# Designing a nanobody against a FAS1 domain-containing protein

Target, a FAS1 domain-containing protein: MATIVETAVSAGSFTTLVAAVTAADLVDTLNGDGPFTVFAPTDEAFAALPQGTVDALLADIPKLTEILTFHVVAGAVHAADVTDGLAAATVNGKELHFSTADGVTVNGAKVVTADIVCDNGVIHVIDAVLLP

Starting nanobody, numbered sequentially: EVQLQASGGGLVQAGGSLRLSCAASGSFYEFAIYAWYRQSPGKERELVAKSAVEFTYYADSVKGRFTISNDAAKNTVDLQMNSLKPEDTAVYYCNAKYLRYEERSLRSESVWGQGTQVTVSS

Backbone model:
């Protein structure tokens, strides 16, 4: 079974996320024992950001790290664990807020694929980048 | 295991151009992130340009004058430097970050090339 990072690489739809994680030196961290829960934006989700946003983050590693770790929760959060109004602390220290009113959303981003089980945690695929 | 070779430095008059090239050898599993840095005597090494996937960054001091580009077929990343100024005088270094499998685990590594001197005379 593959780790979170290996799963994201092999899926082929997370090339921007993988590049960002690599640029921020977080690959080895996310290959750790975990468990981690990662809310993974697709390449299309990143493309919806204003032009130049990702380009600027390549040179602002502290901010890139703050954004990336806002996508990571320590521990395994499965779709079945999510209740309406749940708040979960991220590795960045700020909270994510879930809603189940119209499918599952996290800070307004729709979870389009849930519960991708990896060696060291869980991936939930989301349709928008989470901004703290 | 990845090695970087930077080349293309030299002496040029202000207003001139140079093209630096950084050739990567070895194998890596995933894409590389390439960057060019420079360092003048008595100053800290500063980021000049960075390239990852389709995204590029340029320091304000070089925007519009320098262009980073890559050639996947040659496994190189170049820095085209136009309208050079004496302030661009520095040793230029390339850096790459890459992914590879090590003992069935995907790892991230960073490597630096040797510096190449760029000298811009007035």
């Amino acid at each position: 079974m593959a780790t979170i990072v290996e799963t994201a690489v092999s899926a082929g739809s997370f090339t921007t996320l993988v590049a960002a994680v690599t640029a921020a030196d977080l690959v080895d961290t996310l290959n750790g024992d975990g468990p981690f829960t990662v809310f993974a934006p697709t390449d299309e989700a990143f493309a919806a950001l204003p032009q130049g946003t990702v380009d600027a983050l390549l040179a602002d590693i502290p901010k890139l790290t703050e954004i990336l770790t806002f996508h990571v929760v320590a521990g395994a959060v499965h779709a079945a664990d999510v209740t309406d109004g749940l708040a979960a602390a991220t590795v960045n220290g700020k909270e994510l807020h879930f809603s189940t009113a119209d499918g599952v959303t996290v800070n307004g981003a729709k979870v389009v694929t849930a519960d991708i089980v990896c060696d060291n945690g869980v991936i939930h695929v989301i349709d928008a980048v989470l901004l703290p | 295991e990845v090695q970087l070779q930077a080349s293309g430095g030299g002496l040029v008059q202000a207003g001139g151009s140079l093209r630096l090239s950084c050739a990567a050898s070895g194998s890596f599993y995933e894409f590389a992130i390439y960057a060019w840095y420079r360092q003048s005597p008595g100053k800290e090494r500063e980021l000049v340009a960075k390239s990852a996937v389709e995204f590029t960054y340029y320091a304000d001091s070089v925007k519009g004058r320098f262009t980073i580009s890559n050639d996947a077929a040659k496994n190189t990343v170049d820095l085209q430097m136009n309208s050079l100024k004496p302030e661009d005088t520095a040793v230029y270094y390339c850096n790459a970050k890459y992914l590879r499998y090590e003992e069935r685990s995907l790892r991230s590594e960073s490597v630096w090339g040797q510096g190449t001197q760029v000298t811009v005379s007035s």

All structures and outcomes here are computed predictions, and none has been tested in an experiment.

## Design 1: L106Y

Binder L106, in CDR3, rests against target E6 and V9 and forms backbone hydrogen bonds with E6 and N31. Where does L106Y land relative to the starting design?

Prediction: Above it. Y106 retains the E6 and V9 packing and the bond to N31, and also reaches target V5. The larger ring probably covers more of this helix's nonpolar surface. This design becomes the template, the base for further edits.

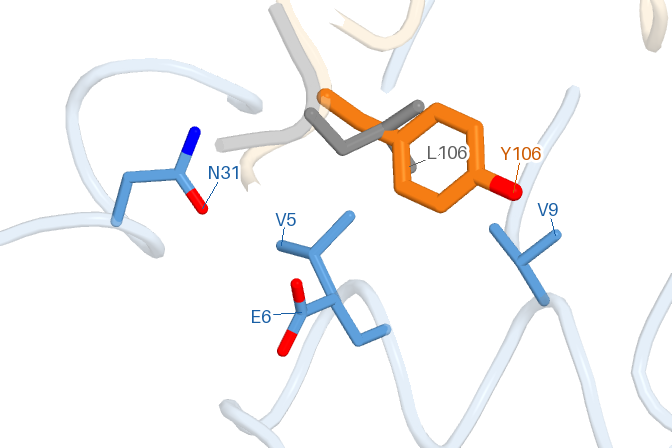
L106Y beside target V5, E6, V9 and N31, with the old side chain gray, the new one orange and the target's residues blue. Here and below, any dashes link polar atoms that lie close in one sampled model; the text counts only contacts that most of the models share.

## Design 2: F55Q

Binder F55, in CDR2, lies against target T16, V54 and D55. What is the predicted impact of F55Q on binding strength?

Prediction: It falls sharply. Q55 still meets V54 and D55 but loses T16. A flexible, polar side chain is likely a poor substitute for a broad ring between these helical residues. The template stays.

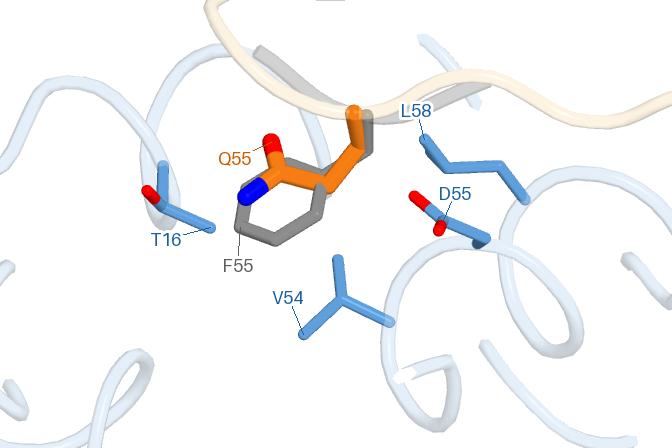
F55Q with target T16, V54, D55 and L58.

## Design 3: Y29H, F55Y, T56A, S105L

In the template, Y29 in CDR1 has no steady contact. F55 touches target T16, V54 and D55, the T56 backbone bonds to D55, and S105 in CDR3 grazes E6 and N31. Is this variant a stronger predicted binder?

Prediction: Yes, stronger. Y55 and A56 preserve the old contacts, H29 stays free, and L105 settles against target N31. Binder E30 and F31 gain target T15 and A19, respectively. Added packing may explain the gain, though no single edit can be credited. All four carry forward in the new template.

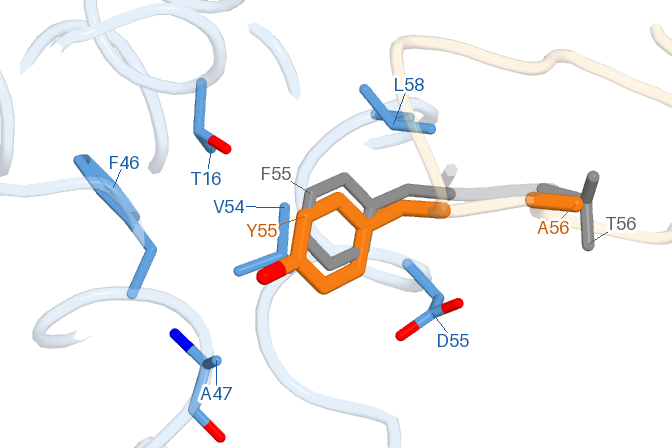
F55Y and T56A with target T16, V54, D55 and L58.

## Design 4: S108F

Binder S108, in CDR3, only brushes target T22, D25 and V27. Where does S108F land relative to the template?

Prediction: Far below it. F108 presses on target D25, while binder F31 loses A19 and binder V53 loses T15. A bulky nonpolar ring probably suits this acidic spot poorly and shifts the binder. The edit is dropped.

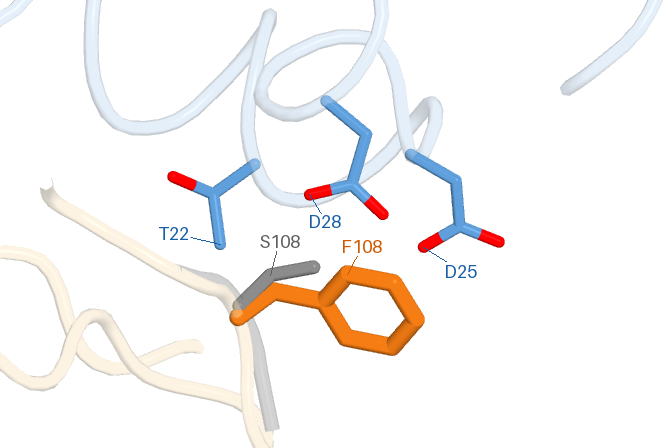
S108F with target T22, D25 and D28.

## Design 5: R107L

Binder R107, in CDR3, makes only glancing contact with target V27 and D28. How does R107L affect predicted binding strength?

Prediction: It is essentially unaffected. L107 merely skims target N31, suggesting that this position and its charge contribute little. The template keeps R107.

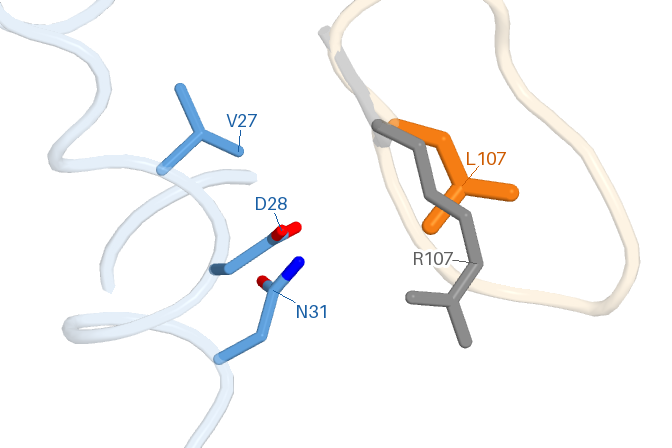
R107L with target V27, D28 and N31.

## Design 6: F31Y

Binder F31, in CDR1, covers target V9, T15, V18 and A19. Is F31Y a stronger predicted binder?

Prediction: No, it binds about as well. Y31 loses T15 but holds the rest. The ring seems to do the work on this largely nonpolar patch, with no benefit from a hydroxyl. F31 stays.

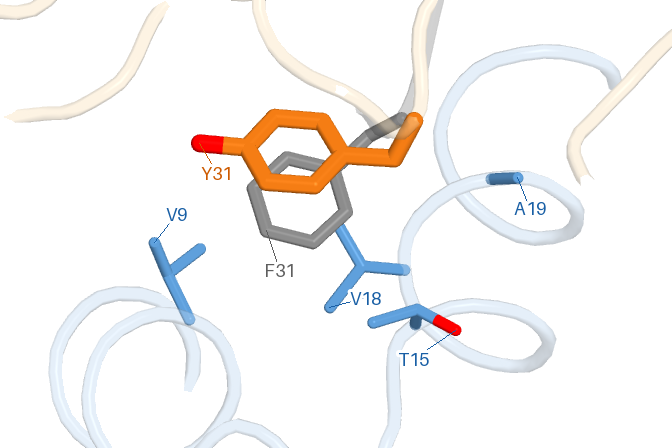
F31Y with target V9, T15, V18 and A19.

## Design 7: R104Y

Binder R104, in CDR3, hardly reaches target E6. Where does R104Y land relative to the template?

Prediction: On par. Y104 is just as peripheral, so there is probably little to gain or lose. The template is unchanged.

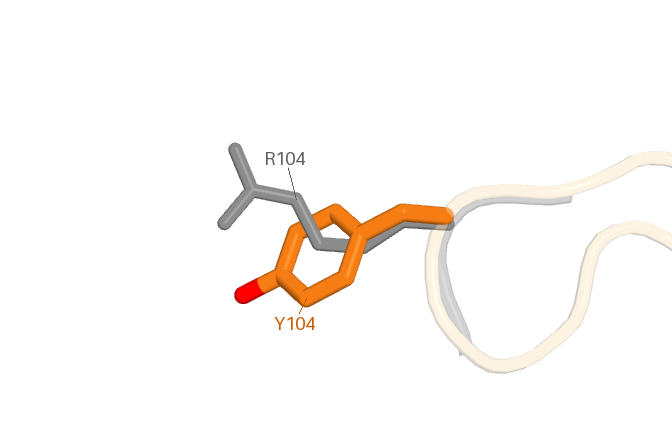
R104Y, with no target residue near enough to draw.

## Design 8: K50A, A52E, R104G, R107K

In CDR2, K50 and A52 both touch target L58, and K50 hydrogen-bonds to its backbone. R104 grazes target E6, and R107 grazes V27 and D28. What do these edits do to predicted binding strength?

Prediction: It decreases greatly. A50 still touches L58 but cannot form the bond, and E52 meets target A19 instead. Binder E30 and V53 lose T15, and F31 loses A19. G104 and K107 remain marginal. The lost bond and a charge on nonpolar surface are plausible causes, but neither is isolated. None of the edits is kept.

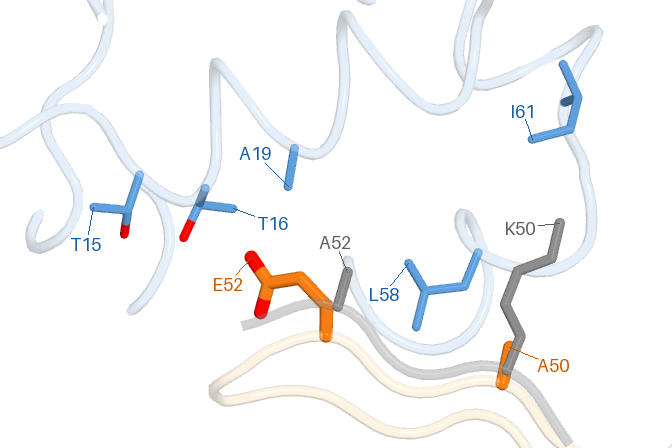
A52E and K50A with target T15, T16, A19, L58 and I61.

## Design 9: K50A, Y55S, Y57L, L105Y

Binder K50 bonds to the backbone of target L58, and Y55 touches T16, V54 and D55. Y57, also in CDR2, rests on A59, and L105 on N31. Is this variant a stronger predicted binder?

Prediction: No, it is much weaker, and it cannot be placed reliably on the target. Removing the K50 amine and two CDR2 rings may strip away too much support, although the blame cannot be divided. The template stays.

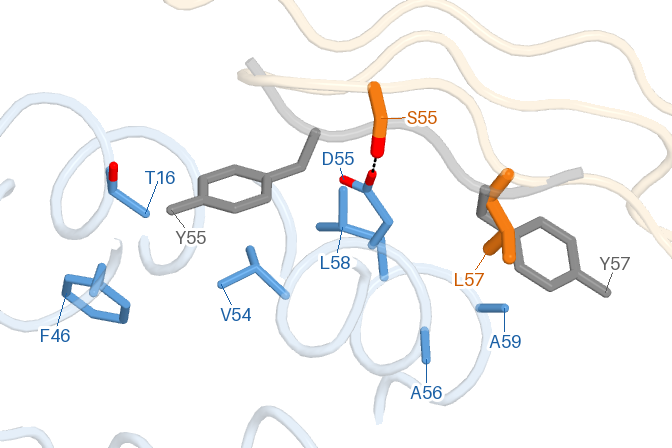
Y55S and Y57L with target T16, V54, D55, L58 and A59.

## Design 10: E30G, F31Y, I33V, Y98I

In CDR1, E30 hydrogen-bonds to target T15, F31 covers V9, T15, V18 and A19, and I33 touches A19 and A23. Y98, in CDR3, brushes T22. Where does this variant land relative to the template?

Prediction: Level with it. G30 and I98 make no steady contact, and V33 holds A19 and A23. Y31 loses A19 but bonds to the backbone of target V9. The E30 bond may be dispensable, or offset by this new one. The edits are not adopted.

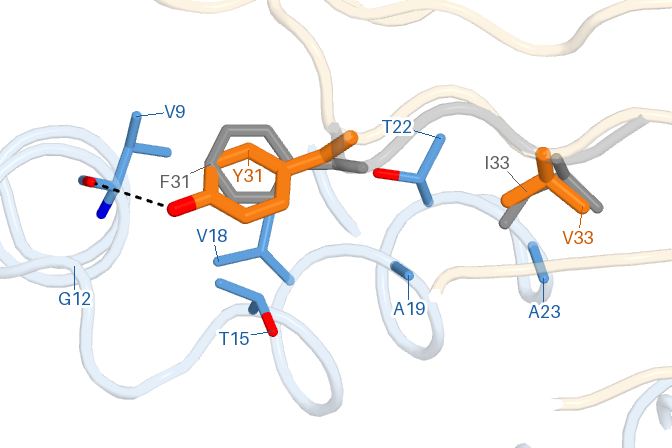
F31Y and I33V with target V9, T15, V18, A19 and A23.

## Design 11: Y55I, Y57F, Y101H, Y106P

Binder Y55 touches target T16, V54 and D55, and Y57 touches A59. In CDR3, Y101 hydrogen-bonds to E6, while Y106 covers V5, E6 and V9 and bonds through its backbone to N31. What is the predicted impact on binding strength?

Prediction: It drops steeply, and no dependable binding arrangement emerges. Proline lacks a backbone NH and may distort CDR3, while isoleucine removes the ring at 55. Any of the four edits could contribute, and all are discarded.

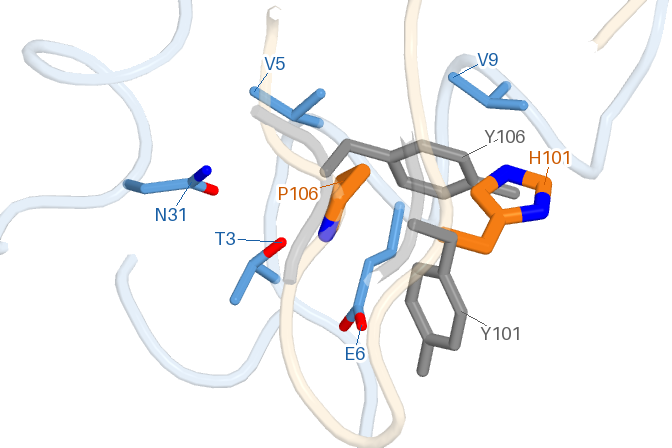
Y106P and Y101H with target V5, E6, V9 and N31.

## Design 12: Y106F

Binder Y106 lies on target V5, E6 and V9, with a backbone bond to N31. Is Y106F a stronger predicted binder?

Prediction: No, it is about equal. F106 loses V5 here but preserves the other contacts, suggesting that the ring matters more than its hydroxyl. Y106 stays.

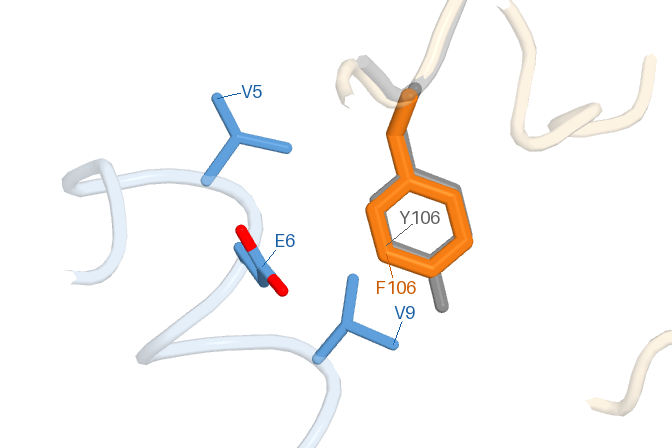
Y106F with target V5, E6 and V9.

## Design 13: I33V

Binder I33 sits against target A19 and A23. Where does I33V land relative to the template?

Prediction: On par. V33 keeps A23 and trades A19 for T22. Either branched nonpolar side chain appears to fit this helix. The template keeps I33.

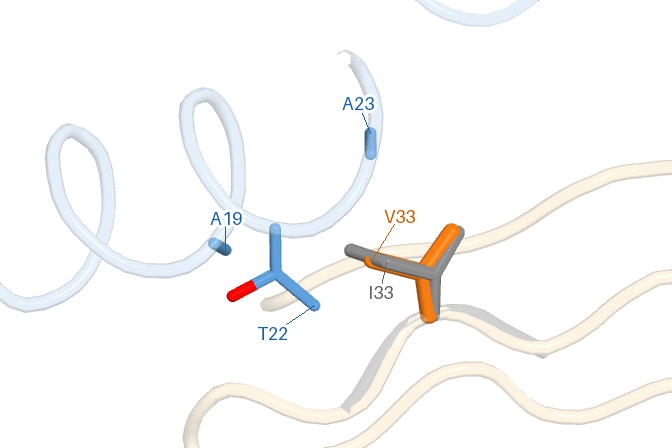
I33V with target A19, T22 and A23.

## Design 14: A52T, K97R, L99D, S108R

Binder A52 touches target L58. In CDR3, K97 touches T22 and forms a salt bridge with D25, L99 lies on T22 and V27, and S108 skims all three. How do these edits affect predicted binding strength?

Prediction: It decreases greatly, leaving the binder's placement uncertain. L99D puts an acid by nonpolar V27 and acidic D25, and S108R may crowd the same area. These explanations are tentative because the edits come together. The template stays.

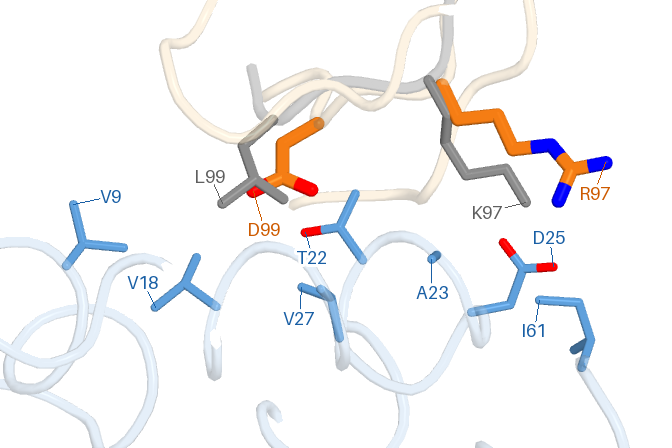
L99D and K97R, laid onto the template's pose, with target T22, A23, D25 and V27.

## Design 15: E54M, R104Y, L105N, S108Y

Binder L105 rests on target N31. The others make only light contact: E54 in CDR2 with A47, R104 with E6, and S108 with T22, D25 and V27. Is this variant a stronger predicted binder?

Prediction: No, it is far weaker, with no trustworthy fit to the target. R104Y is neutral alone, and S108Y echoes the costly S108F. Bulk at 108 is therefore a suspect, though E54M and L105N may contribute. Nothing carries forward.

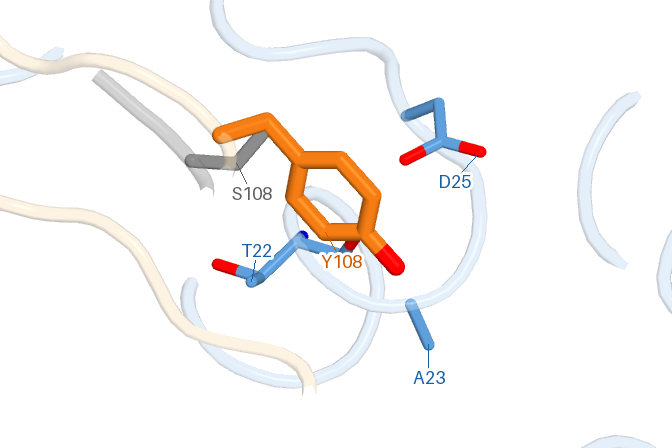
S108Y, laid onto the template's pose, with target T22, A23 and D25.

## Design 16: F31W

Binder F31 spans target V9, T15, V18 and A19. Where does F31W land relative to the template?

Prediction: About level. W31 touches the same residues, so the patch seems to accept a larger ring without rewarding it. F31 stays.

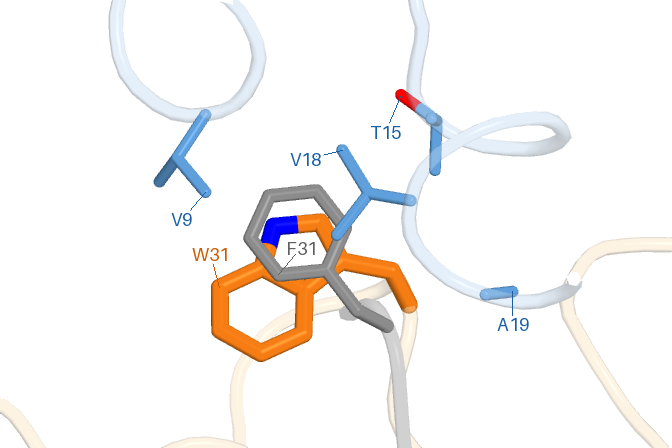
F31W with target V9, T15, V18 and A19.

## Design 17: F31W, Y98F, Y101T, Y106F

Binder F31 covers target V9, T15, V18 and A19, and Y98 brushes T22. Y101 touches and hydrogen-bonds to E6, while Y106 lies on V5, E6 and V9 and bonds to N31. What is the predicted impact on binding strength?

Prediction: It decreases. F106 holds its contacts, W31 loses A19, and neither F98 nor T101 steadily touches the target. Binder E30 also loses T15, and framework L47 loses A59. Since F31W and Y106F are each neutral alone, losing the hold of Y101 on E6 is a likely, though unproven, cause. The template stays.

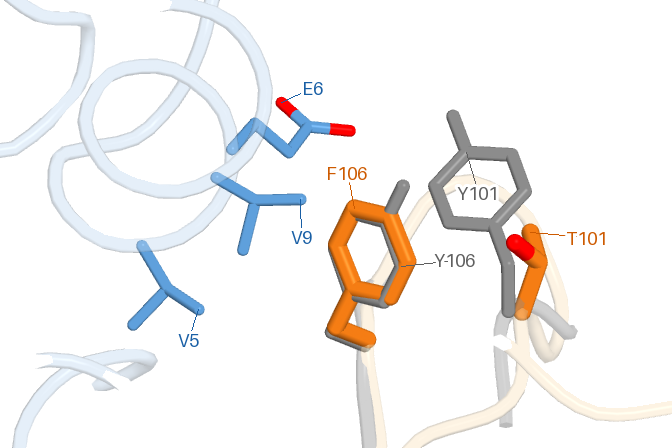
Y106F and Y101T with target V5, E6 and V9.

## What this target favors

Design 3 is the best overall, carrying Y29H, F55Y, T56A, S105L and L106Y. It is predicted to bind far better than the start, with a confidently modelled interface.

Final sequence: EVQLQASGGGLVQAGGSLRLSCAASGSFHEFAIYAWYRQSPGKERELVAKSAVEYAYYADSVKGRFTISNDAAKNTVDLQMNSLKPEDTAVYYCNAKYLRYEERLYRSESVWGQGTQVTVSS

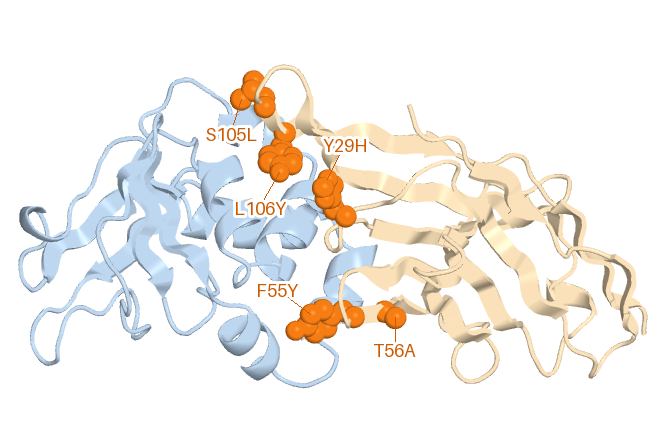
The final complex, with the target pale blue, the binder pale orange and the side chains that differ from the start as orange spheres.

The predictions favor aromatic rings on the target's helices: Y or F at binder 106 over target V5, E6 and V9, Y or F at 55 against T16, V54 and D55, and F, Y or W at 31 over V9, V18 and A19. Either I or V suits position 33.

With less certainty, since these positions change only in groups, they favor keeping binder K50 and A52 at target L58, Y57 at A59, K97 at D25, L99 at V27, Y101 at E6 and L105 at N31. The peripheral positions 104 and 107 tolerate substitution.

The clearest things to avoid are glutamine in place of the ring at 55 and a bulky ring in place of the small S108. Acids at 52 or 99 and proline at 106 also appear only in designs predicted to bind much more weakly.